The target was glutathione peroxidase.

Target sequence: MTPFYQLTATRLRGQPLSMADYAGKVVLVVNTASHCGFTPQYAGLEALYKKYAAQGLVMLGFPCNQFGKQEPGGADEIEQTCHVNYGVSFPMFEKVDVNGPAAHPLFRYLKQALPGVLGGRIKWNFTKFLIGRDGTPLTRFAPFTTPEKMEASIVAALTR

Starting minibinder sequence: RKVTPENRAKLEAFMKELEESEDPALAIVKEVFKGVTADELADAMFHMSPQEADELVGQIVRDAEDKKVVLAELQKFLDIHESIQAQ

In silico complex, binder last:
């Protein structure tokens, strides 16, 4: 069992979830915020999810308040932004830290596995991590990388 | 409500200069903007507050090996963002 499948996370409304539940699926993990210049990316992320869910794409959104304090609210406010305002239908999780000593184990693992150019630290909201069908971390996408630009990588992962 | 043609041209010039640079100190900056079009960058910057832009730059500079060189390059980004905010 890969390290990815040994990790757990908590859904927005408190339900625990194991990453092993997504074995065989291509997973995209994104740290998100409700009040960010990149928050409109929710629309493109939802479009990718709708387009590829039947082929095995899973998208996981993790609200984070560590960058610009742009996720200050609780679950109701997060749901208002993602679901009501942007139509997000993929799973959203409890607000997490992604950097520092309290970073969620999922993000600690993904940062170590996919460090980018210098160190593993996440630099802003809407950083994305692509994980293959066997739980292998494949690539990290920067915040400025739009959902549309990730499509080729997602398709490649789905067809492996 | 959109970024003006003048400001979009500044973004195009910034991204072209960055893409053509072979300075290894700028690798972290090139990674941040990898695969982004000027239109996509303009859209993101249009929605950024000055505080958000400053903090993003700070996060990149924090991780840079040559902070002086990286900050000098990202000051171009901040100047363009300021121009966008003023339009």
């Amino acid at each position: 069992m890969t390290p990815f499948y040994q990790l757990t996370a908590t859904r927005l409304r408190g339900q625990p979830l194991s990453m092993a539940d997504y074995a065989g699926k291509v997973v995209l993990v994104v740290n998100t915020a409700s009040h960010c210049g990149f928050t409109p990316q929710y629309a493109g992320l939802e479009a990718l999810y709708k387009k590829y869910a039947a082929q095995g794409l899973v998208m996981l959104g993790f609200p984070c308040n560590q960058f610009g304090k742009q996720e200050p609210g609780g679950a109701d406010e997060i749901e208002q932004t993602c679901h009501v305002n942007y139509g997000v239908s993929f799973p959203m999780f409890e607000k997490v830290d992604v950097n520092g000593p309290a970073a969620h184990p999922l993000f600690r693992y993904l940062k170590q596995a996919l460090p980018g150019v210098l160190g593993g630290r996440i630099k802003w909201n809407f950083t994305k991590f692509l994980i293959g069908r066997d739980g292998t971390p494949l690539t990290r996408f920067a915040p400025f990388t739009t959902p549309e630009k990730m499509e080729a990588s997602i398709v490649a992962a789905l067809t492996r | 409500r959109k970024v003006t043609p003048e400001n979009r041209a500044k973004l195009e010039a910034f991204m072209k200069e960055l893409e053509e640079s072979e300075d290894p100190a700028l690798a972290i900056v090139k990674e941040v903007f990898k695969g982004v079009t000027a239109d996509e960058l303009a859209d993101a910057m249009f929605h950024m507050s000055p505080q958000e832009a400053d903090e993003l730059v700070g996060q990149i500079v924090r991780d840079a090996e040559d902070k002086k060189v990286v900050l000098a390059e990202l000051q171009k980004f901040l100047d363009i963002h300021e121009s966008i905010q003023a339009q």

All structures and binding effects described here are computed estimates that await experimental confirmation.

The replacements V36N/Q59D/I60D were predicted to destabilize the complex greatly. In the starting binder, loop residue Val36 lay against target Phe144, while Gln59 on helix 4 hydrogen-bonded to target Arg121 and contacted Phe67, Lys123 and Trp124. Binder Ile60 only grazed target Lys123. The mutant could not be placed reliably, perhaps because hydrophobic side chains had become polar and Asp59 lacked glutamine's reach. The starting design remained the parent.

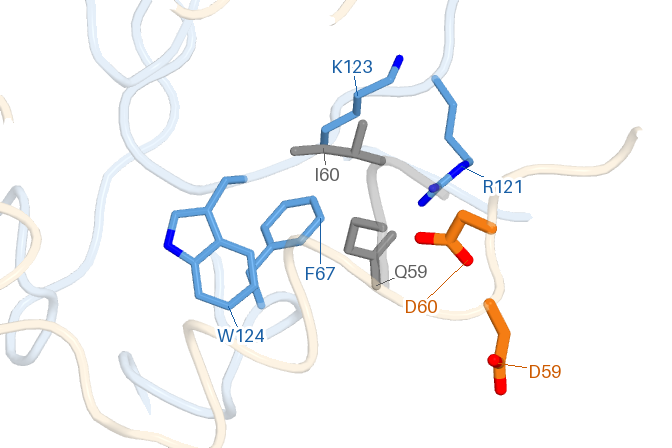
Q59D/I60D overlaid on the parent's pose near target Phe67, Arg121, Lys123 and Trp124, with old side chains gray, new ones orange and target residues blue. Dashes in these pictures mark polar contacts in a single prediction; the text counts only contacts that most of the models share.

The mutant carrying V32Q/E52D far outperformed the parent in predicted binding and took its place. On binder helix 2, Val32 had rested against target Phe144, whereas Gln32 only brushed that ring and nearby Lys123, Ala142 and Pro143. On helix 4, the shorter Asp52 still hydrogen-bonded to target Gln70 and touched Trp124, but lost the Cys36 contact and the hydrogen bonds to Trp124 and the Gly37 backbone. These sparser contacts did not explain the gain.

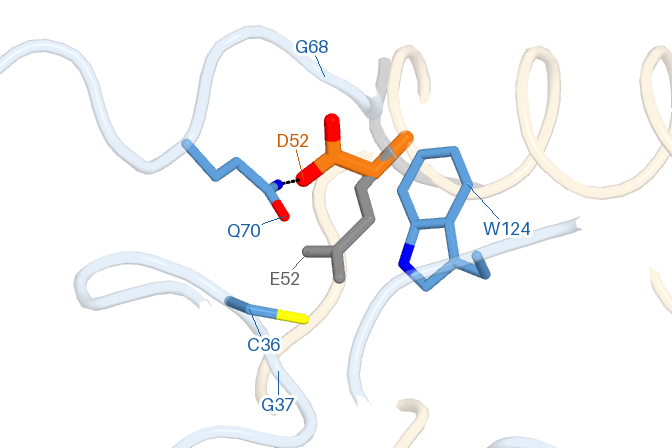
E52D beside target Cys36, Gly37, Gln70 and Trp124.

For L56I/D63E, computed association was disfavored relative to the parent. Both positions lay on binder helix 4, where Ile56 preserved leucine's contacts with target Trp124 and Phe144. The longer Glu63 kept the salt bridge to target Lys123 but traded the one to Arg121 for hydrogen bonds to the Gly120 and Arg121 backbone. Binder Gln59 also lost its hydrogen bonds to target Arg121, suggesting that the added length disturbed a shared polar network.

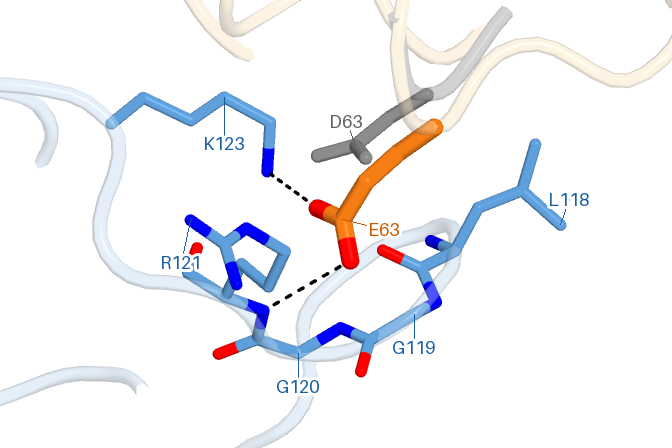
D63E beside target Gly119, Gly120, Arg121 and Lys123.

The next mutant, D52E/L56I, was modelled as a tighter binder and became the parent. Restored to glutamate, binder residue 52 gave up its hydrogen bond to target Gln70, but again reached Cys36 and hydrogen-bonded to Trp124 and the Gly37 backbone. Binder Ile56 met target Trp124 and Phe144 as leucine had. Glutamate's reach may have helped, although the effects of the two replacements could not be separated.

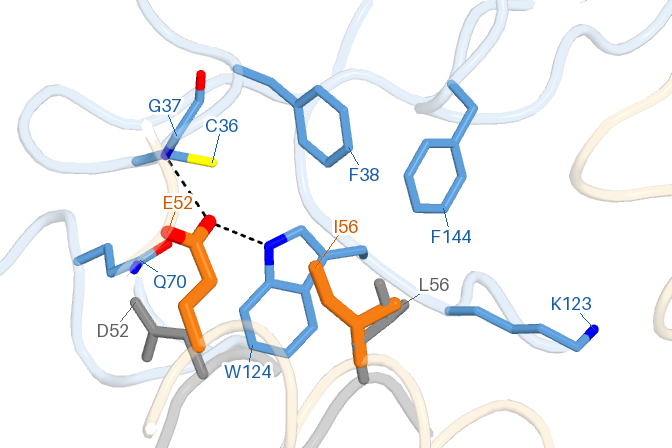
D52E/L56I among target Cys36, Gly37, Gln70, Trp124 and Phe144.

With A27L/E31V/E55I, binding was expected to be much poorer. On the parent's helix 2, Ala27 skimmed target Val117, and Glu31 lay along Gly116 and Val117, accepting a backbone hydrogen bond from the latter. On helix 4, Glu55 leaned on target Trp124. No dependable binding mode emerged for the mutant. Valine's inability to accept that hydrogen bond was one plausible cause.

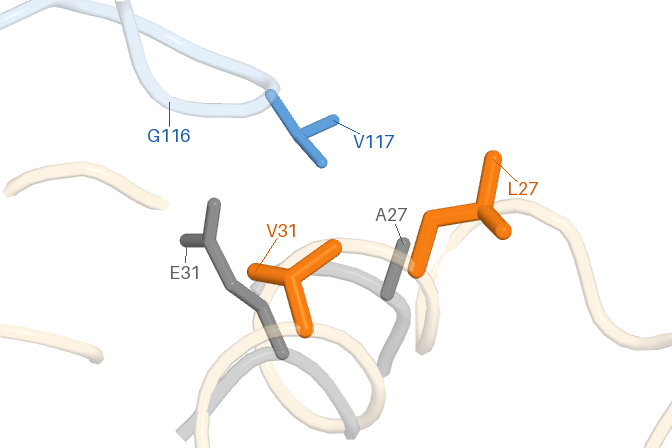
A27L/E31V beside target Gly116 and Val117.

A44E/I56L strongly destabilized the modelled complex. Ala44 on binder helix 3 had touched target Phe38, and Glu44 added contact with Phe144 and a hydrogen bond to Gln41. Binder Leu56 kept isoleucine's partners, but binder Met48 lost target Phe38 and binder Glu65 lost target Leu118. Crowding a carboxylate against aromatic rings may have cost more than the new hydrogen bond returned.

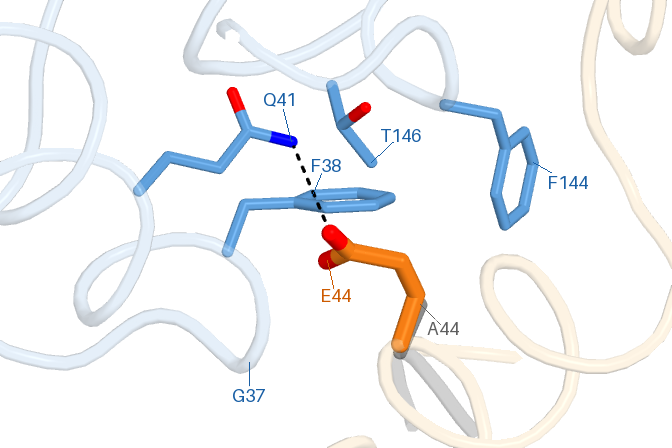
A44E beside target Phe38, Gln41 and Phe144.

A binder carrying E31Q/E52R/E55R fell far short of the parent in predicted binding. The binder's glutamates had supplied hydrogen bonds to the target's Val117 backbone from position 31 and to its Gly37 backbone and Trp124 from position 52, plus packing against target Trp124 from position 55. The mutant had no well-defined position on the target. Arginine, a bulky donor, was probably a poor substitute for the acceptor at 52, though the overall shift in charge could also have mattered.

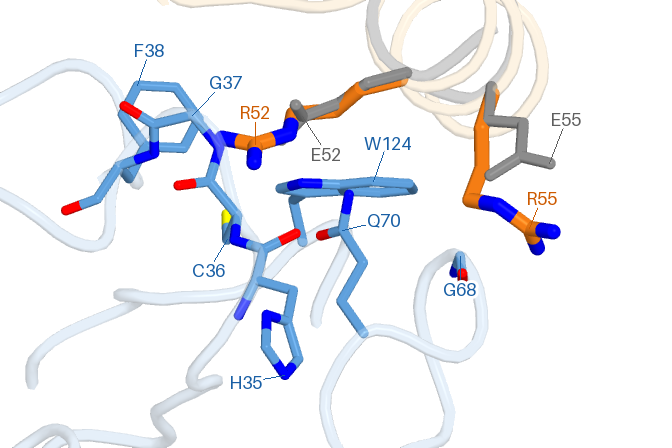
E52R/E55R overlaid on the parent's pose near target Cys36, Gly37, Gly68 and Trp124.

For E40D/A44D/H47N, all on binder helix 3, predicted association was less favorable than the parent's. Asp40 still touched target Thr146 and Lys149 but lacked glutamate's salt bridge to the lysine. Binder Asp44 put a charge where alanine had met target Phe38, and binder Asn47 scarcely reached target Gly37, where histidine had covered both Gly37 and Pro40. Any of these changes could have contributed.

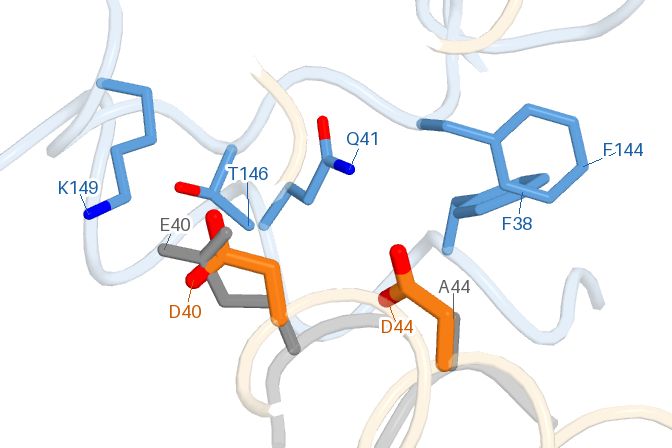
E40D/A44D beside target Phe38, Thr146 and Lys149.

M15L/D54E/E65L gave a tighter predicted binder, which became the parent. Neither position 15 on binder helix 1 nor position 54 on helix 4 made lasting contact with the target, before or after. In a binder loop, Leu65 took over glutamate's contact with target Leu118, and binder Ala27 now settled against target Val117. Pairing leucine with leucine plausibly improved the hydrophobic match, but the other replacements might have acted through the binder's fold.

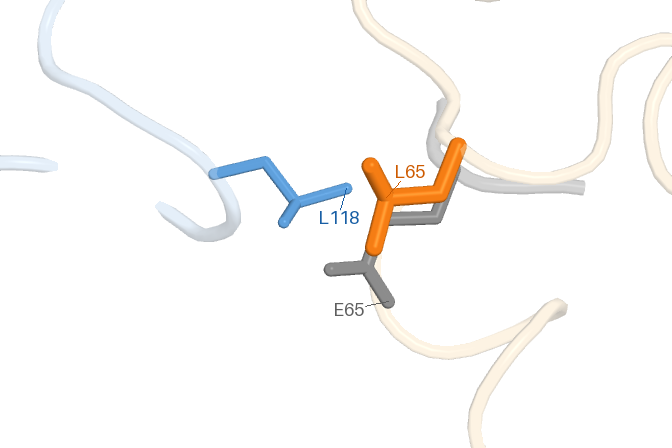
E65L beside target Leu118.

With E31I/Q32W/G35F, binding was predicted to be far weaker. Binder Ile31 still touched target Val117 but lost glutamate's hydrogen bond to that backbone and its salt bridge to Lys123. Binder Trp32 pressed against target Lys123, Trp124, Pro143 and Phe144, a patch that glutamine had hardly engaged, while binder Ile56 lost target Phe144. Loop residue Phe35 retained glycine's backbone hydrogen bond to target Lys149. The indole may have intruded on existing packing, compounding the polar losses.

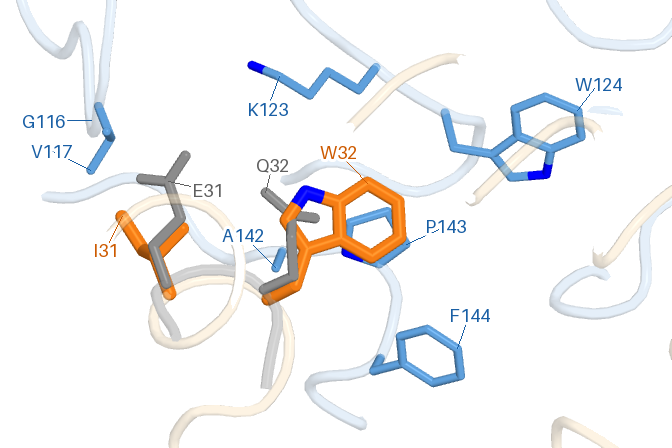
E31I/Q32W among target Val117, Lys123, Trp124, Pro143 and Phe144.

The computed effect of Q32V/R62E was a large destabilization of the complex. Binder Val32 regained firm contact with target Phe144, and on helix 4, Glu62 formed a salt bridge with target Arg121 where Arg62 had lain against it despite their like charges. Binder Ala27 lost target Val117, but the contacts otherwise looked favorable and did not account for the result.

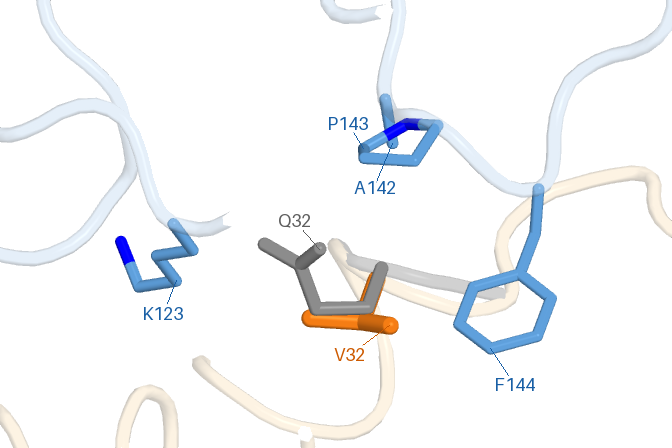
Q32V beside target Lys123, Ala142, Pro143 and Phe144.

The mutant carrying E40D/E55A roughly matched the parent in predicted binding and was not carried forward. Binder Asp40 kept both the contact with target Thr146 and the salt bridge to Lys149, although the backbone of binder Gly35 lost its hydrogen bond to that lysine. Binder Ala55 still touched target Trp124. Neither position appeared to require the full length of glutamate.

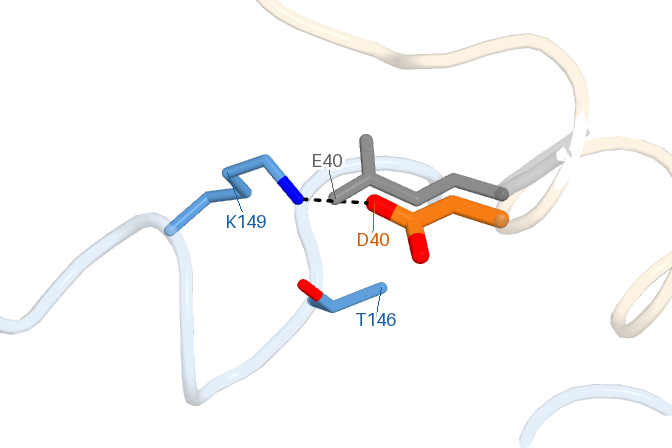
E40D beside target Thr146 and Lys149.

For F33I/H47S/R62Y, modelled association was disfavored relative to the parent. On binder helix 2, Ile33 barely reached target Phe144, against which phenylalanine had packed. Binder Ser47 kept histidine's contact with target Gly37 but not Pro40. Binder Tyr62 stayed against target Arg121 without the like-charge pairing. Any electrostatic relief may have been outweighed by the thinner packing at 33 and 47.

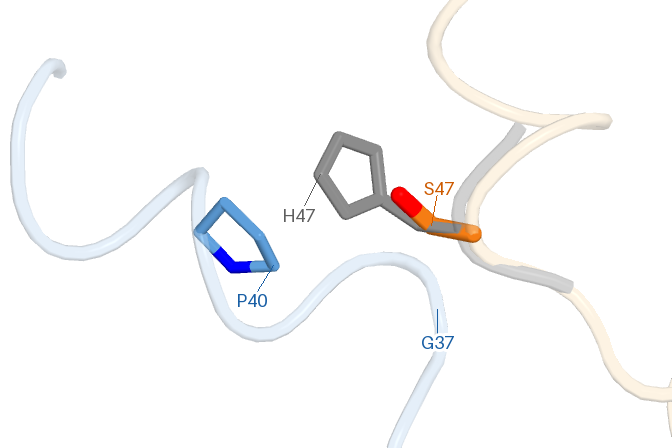
H47S beside target Gly37 and Pro40.

E40A/R62V/F77D yielded a much looser predicted binder. In the parent, Glu40 formed a salt bridge with target Lys149, Arg62 lay along target Arg121, and Phe77 on helix 5 met target Phe144. The mutant's placement was too uncertain to assign contacts. Putting a charge into the hydrophobic group around target Phe144 was a likely liability, as was removing the carboxylate at 40.

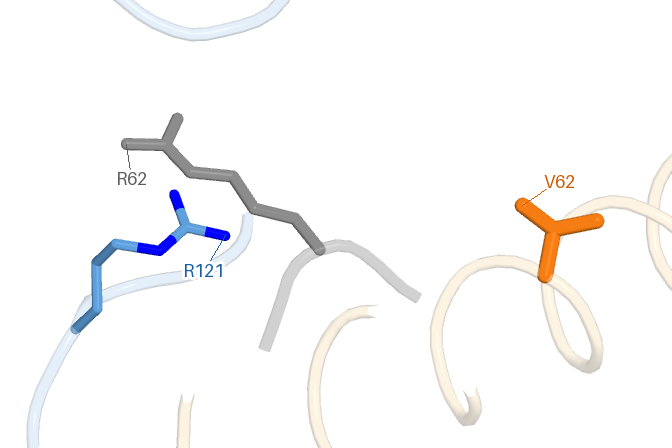
R62V overlaid on the parent's pose beside target Arg121.

With A27V/E31V/E52Y, much poorer binding was expected. Binder Ala27 had fitted against target Val117, while binder Glu31 and Glu52 had hydrogen-bonded to the target backbone at Val117 and Gly37 and engaged its Lys123 and Trp124, respectively. No reliable complex was obtained. Removing both carboxylates probably released these polar anchors, and tyrosine may also have been too bulky for its site.

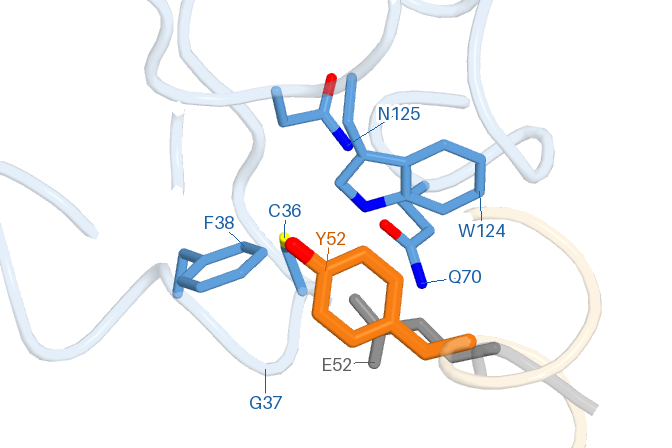
E52Y overlaid on the parent's pose near target Cys36, Gly37, Gln70 and Trp124.

H47L/E55I/I60E was computed to destabilize the complex severely. Binder Leu47 retained the contacts with target Gly37 and Pro40, and binder Ile55 that with target Trp124. Binder Glu60 formed a salt bridge to target Lys123, which isoleucine had only grazed. However, binder Ala27, Met48 and Glu52 lost their packing against target Val117, Phe38 and Cys36, respectively. A charge at the formerly hydrophobic position 60 may have unsettled the fit, though the other replacements could have shared the blame.

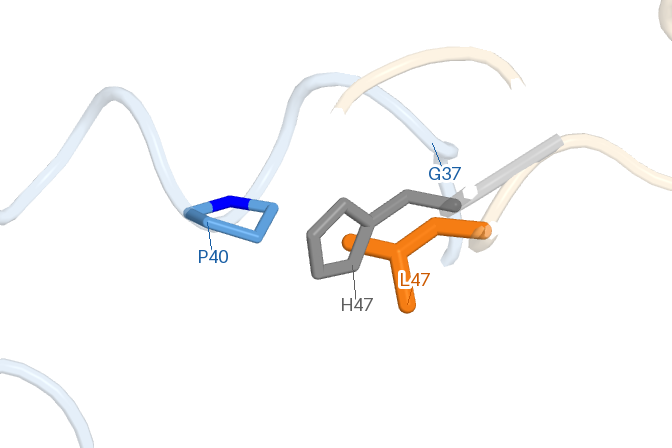
H47L beside target Gly37 and Pro40.

The binder carrying E40Y/E55W/D63Q greatly underperformed the parent in predicted binding. The parent's Glu40 had paired with target Lys149, its Asp63 with target Arg121 and Lys123, and its Glu55 had rested on target Trp124. The mutant found no convincing binding orientation. Its neutral side chains could not supply those salt bridges, and the large rings may have added crowding.

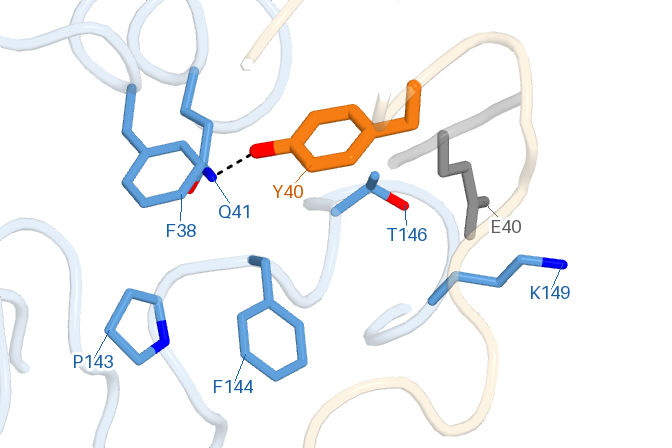
E40Y beside target Phe38, Phe144, Thr146 and Lys149.

The best design of the series therefore carried M15L/V32Q/D54E/L56I/E65L relative to the start. It ranked far above the start in predicted binding, and its interface was modelled with confidence.

Final sequence: RKVTPENRAKLEAFLKELEESEDPALAIVKEQFKGVTADELADAMFHMSPQEAEEIVGQIVRDALDKKVVLAELQKFLDIHESIQAQ

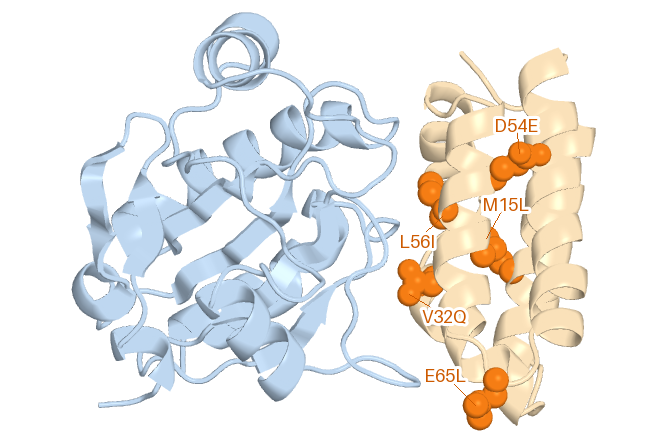
The final complex, with the target pale blue, the binder pale orange and side chains differing from the start shown as orange spheres.

The predictions favored a binder that surrounded the target's aromatic residues with hydrophobic side chains. Binder Phe33, Val36, Leu41, Met48, Ile56 and Phe77 gathered around target Phe144, with Met48 and Ile56 also meeting target Phe38, and Ile56 meeting target Trp124. Binder Ala27, Ile28 and Leu65 covered the aliphatic patch at target Val117 and Leu118.

Around this packing, the predictions favored polar groups of suitable reach: binder Glu31 for the target's Val117 backbone and Lys123, binder Glu52 for its Gly37 backbone and Trp124, binder Gln59 and Asp63 for its Arg121 and Lys123, and an acid at binder position 40 for its Lys149. Aspartate was tolerated at 52 and, in one combination, at 40 alongside alanine at 55. The best design also held Gln32, Ala44, His47 and Arg62, although contacts did not explain the apparent preference at 32 or 62.

Because replacements always came in groups, each preference remained an inference. Predicted binding suffered in mutants that put acids at binder positions 44, 60 or 77, removed the carboxylate at 31, 52 or 63, or placed a bulky ring at 32. A new salt bridge or more extensive contact was not in itself a sign of a better design.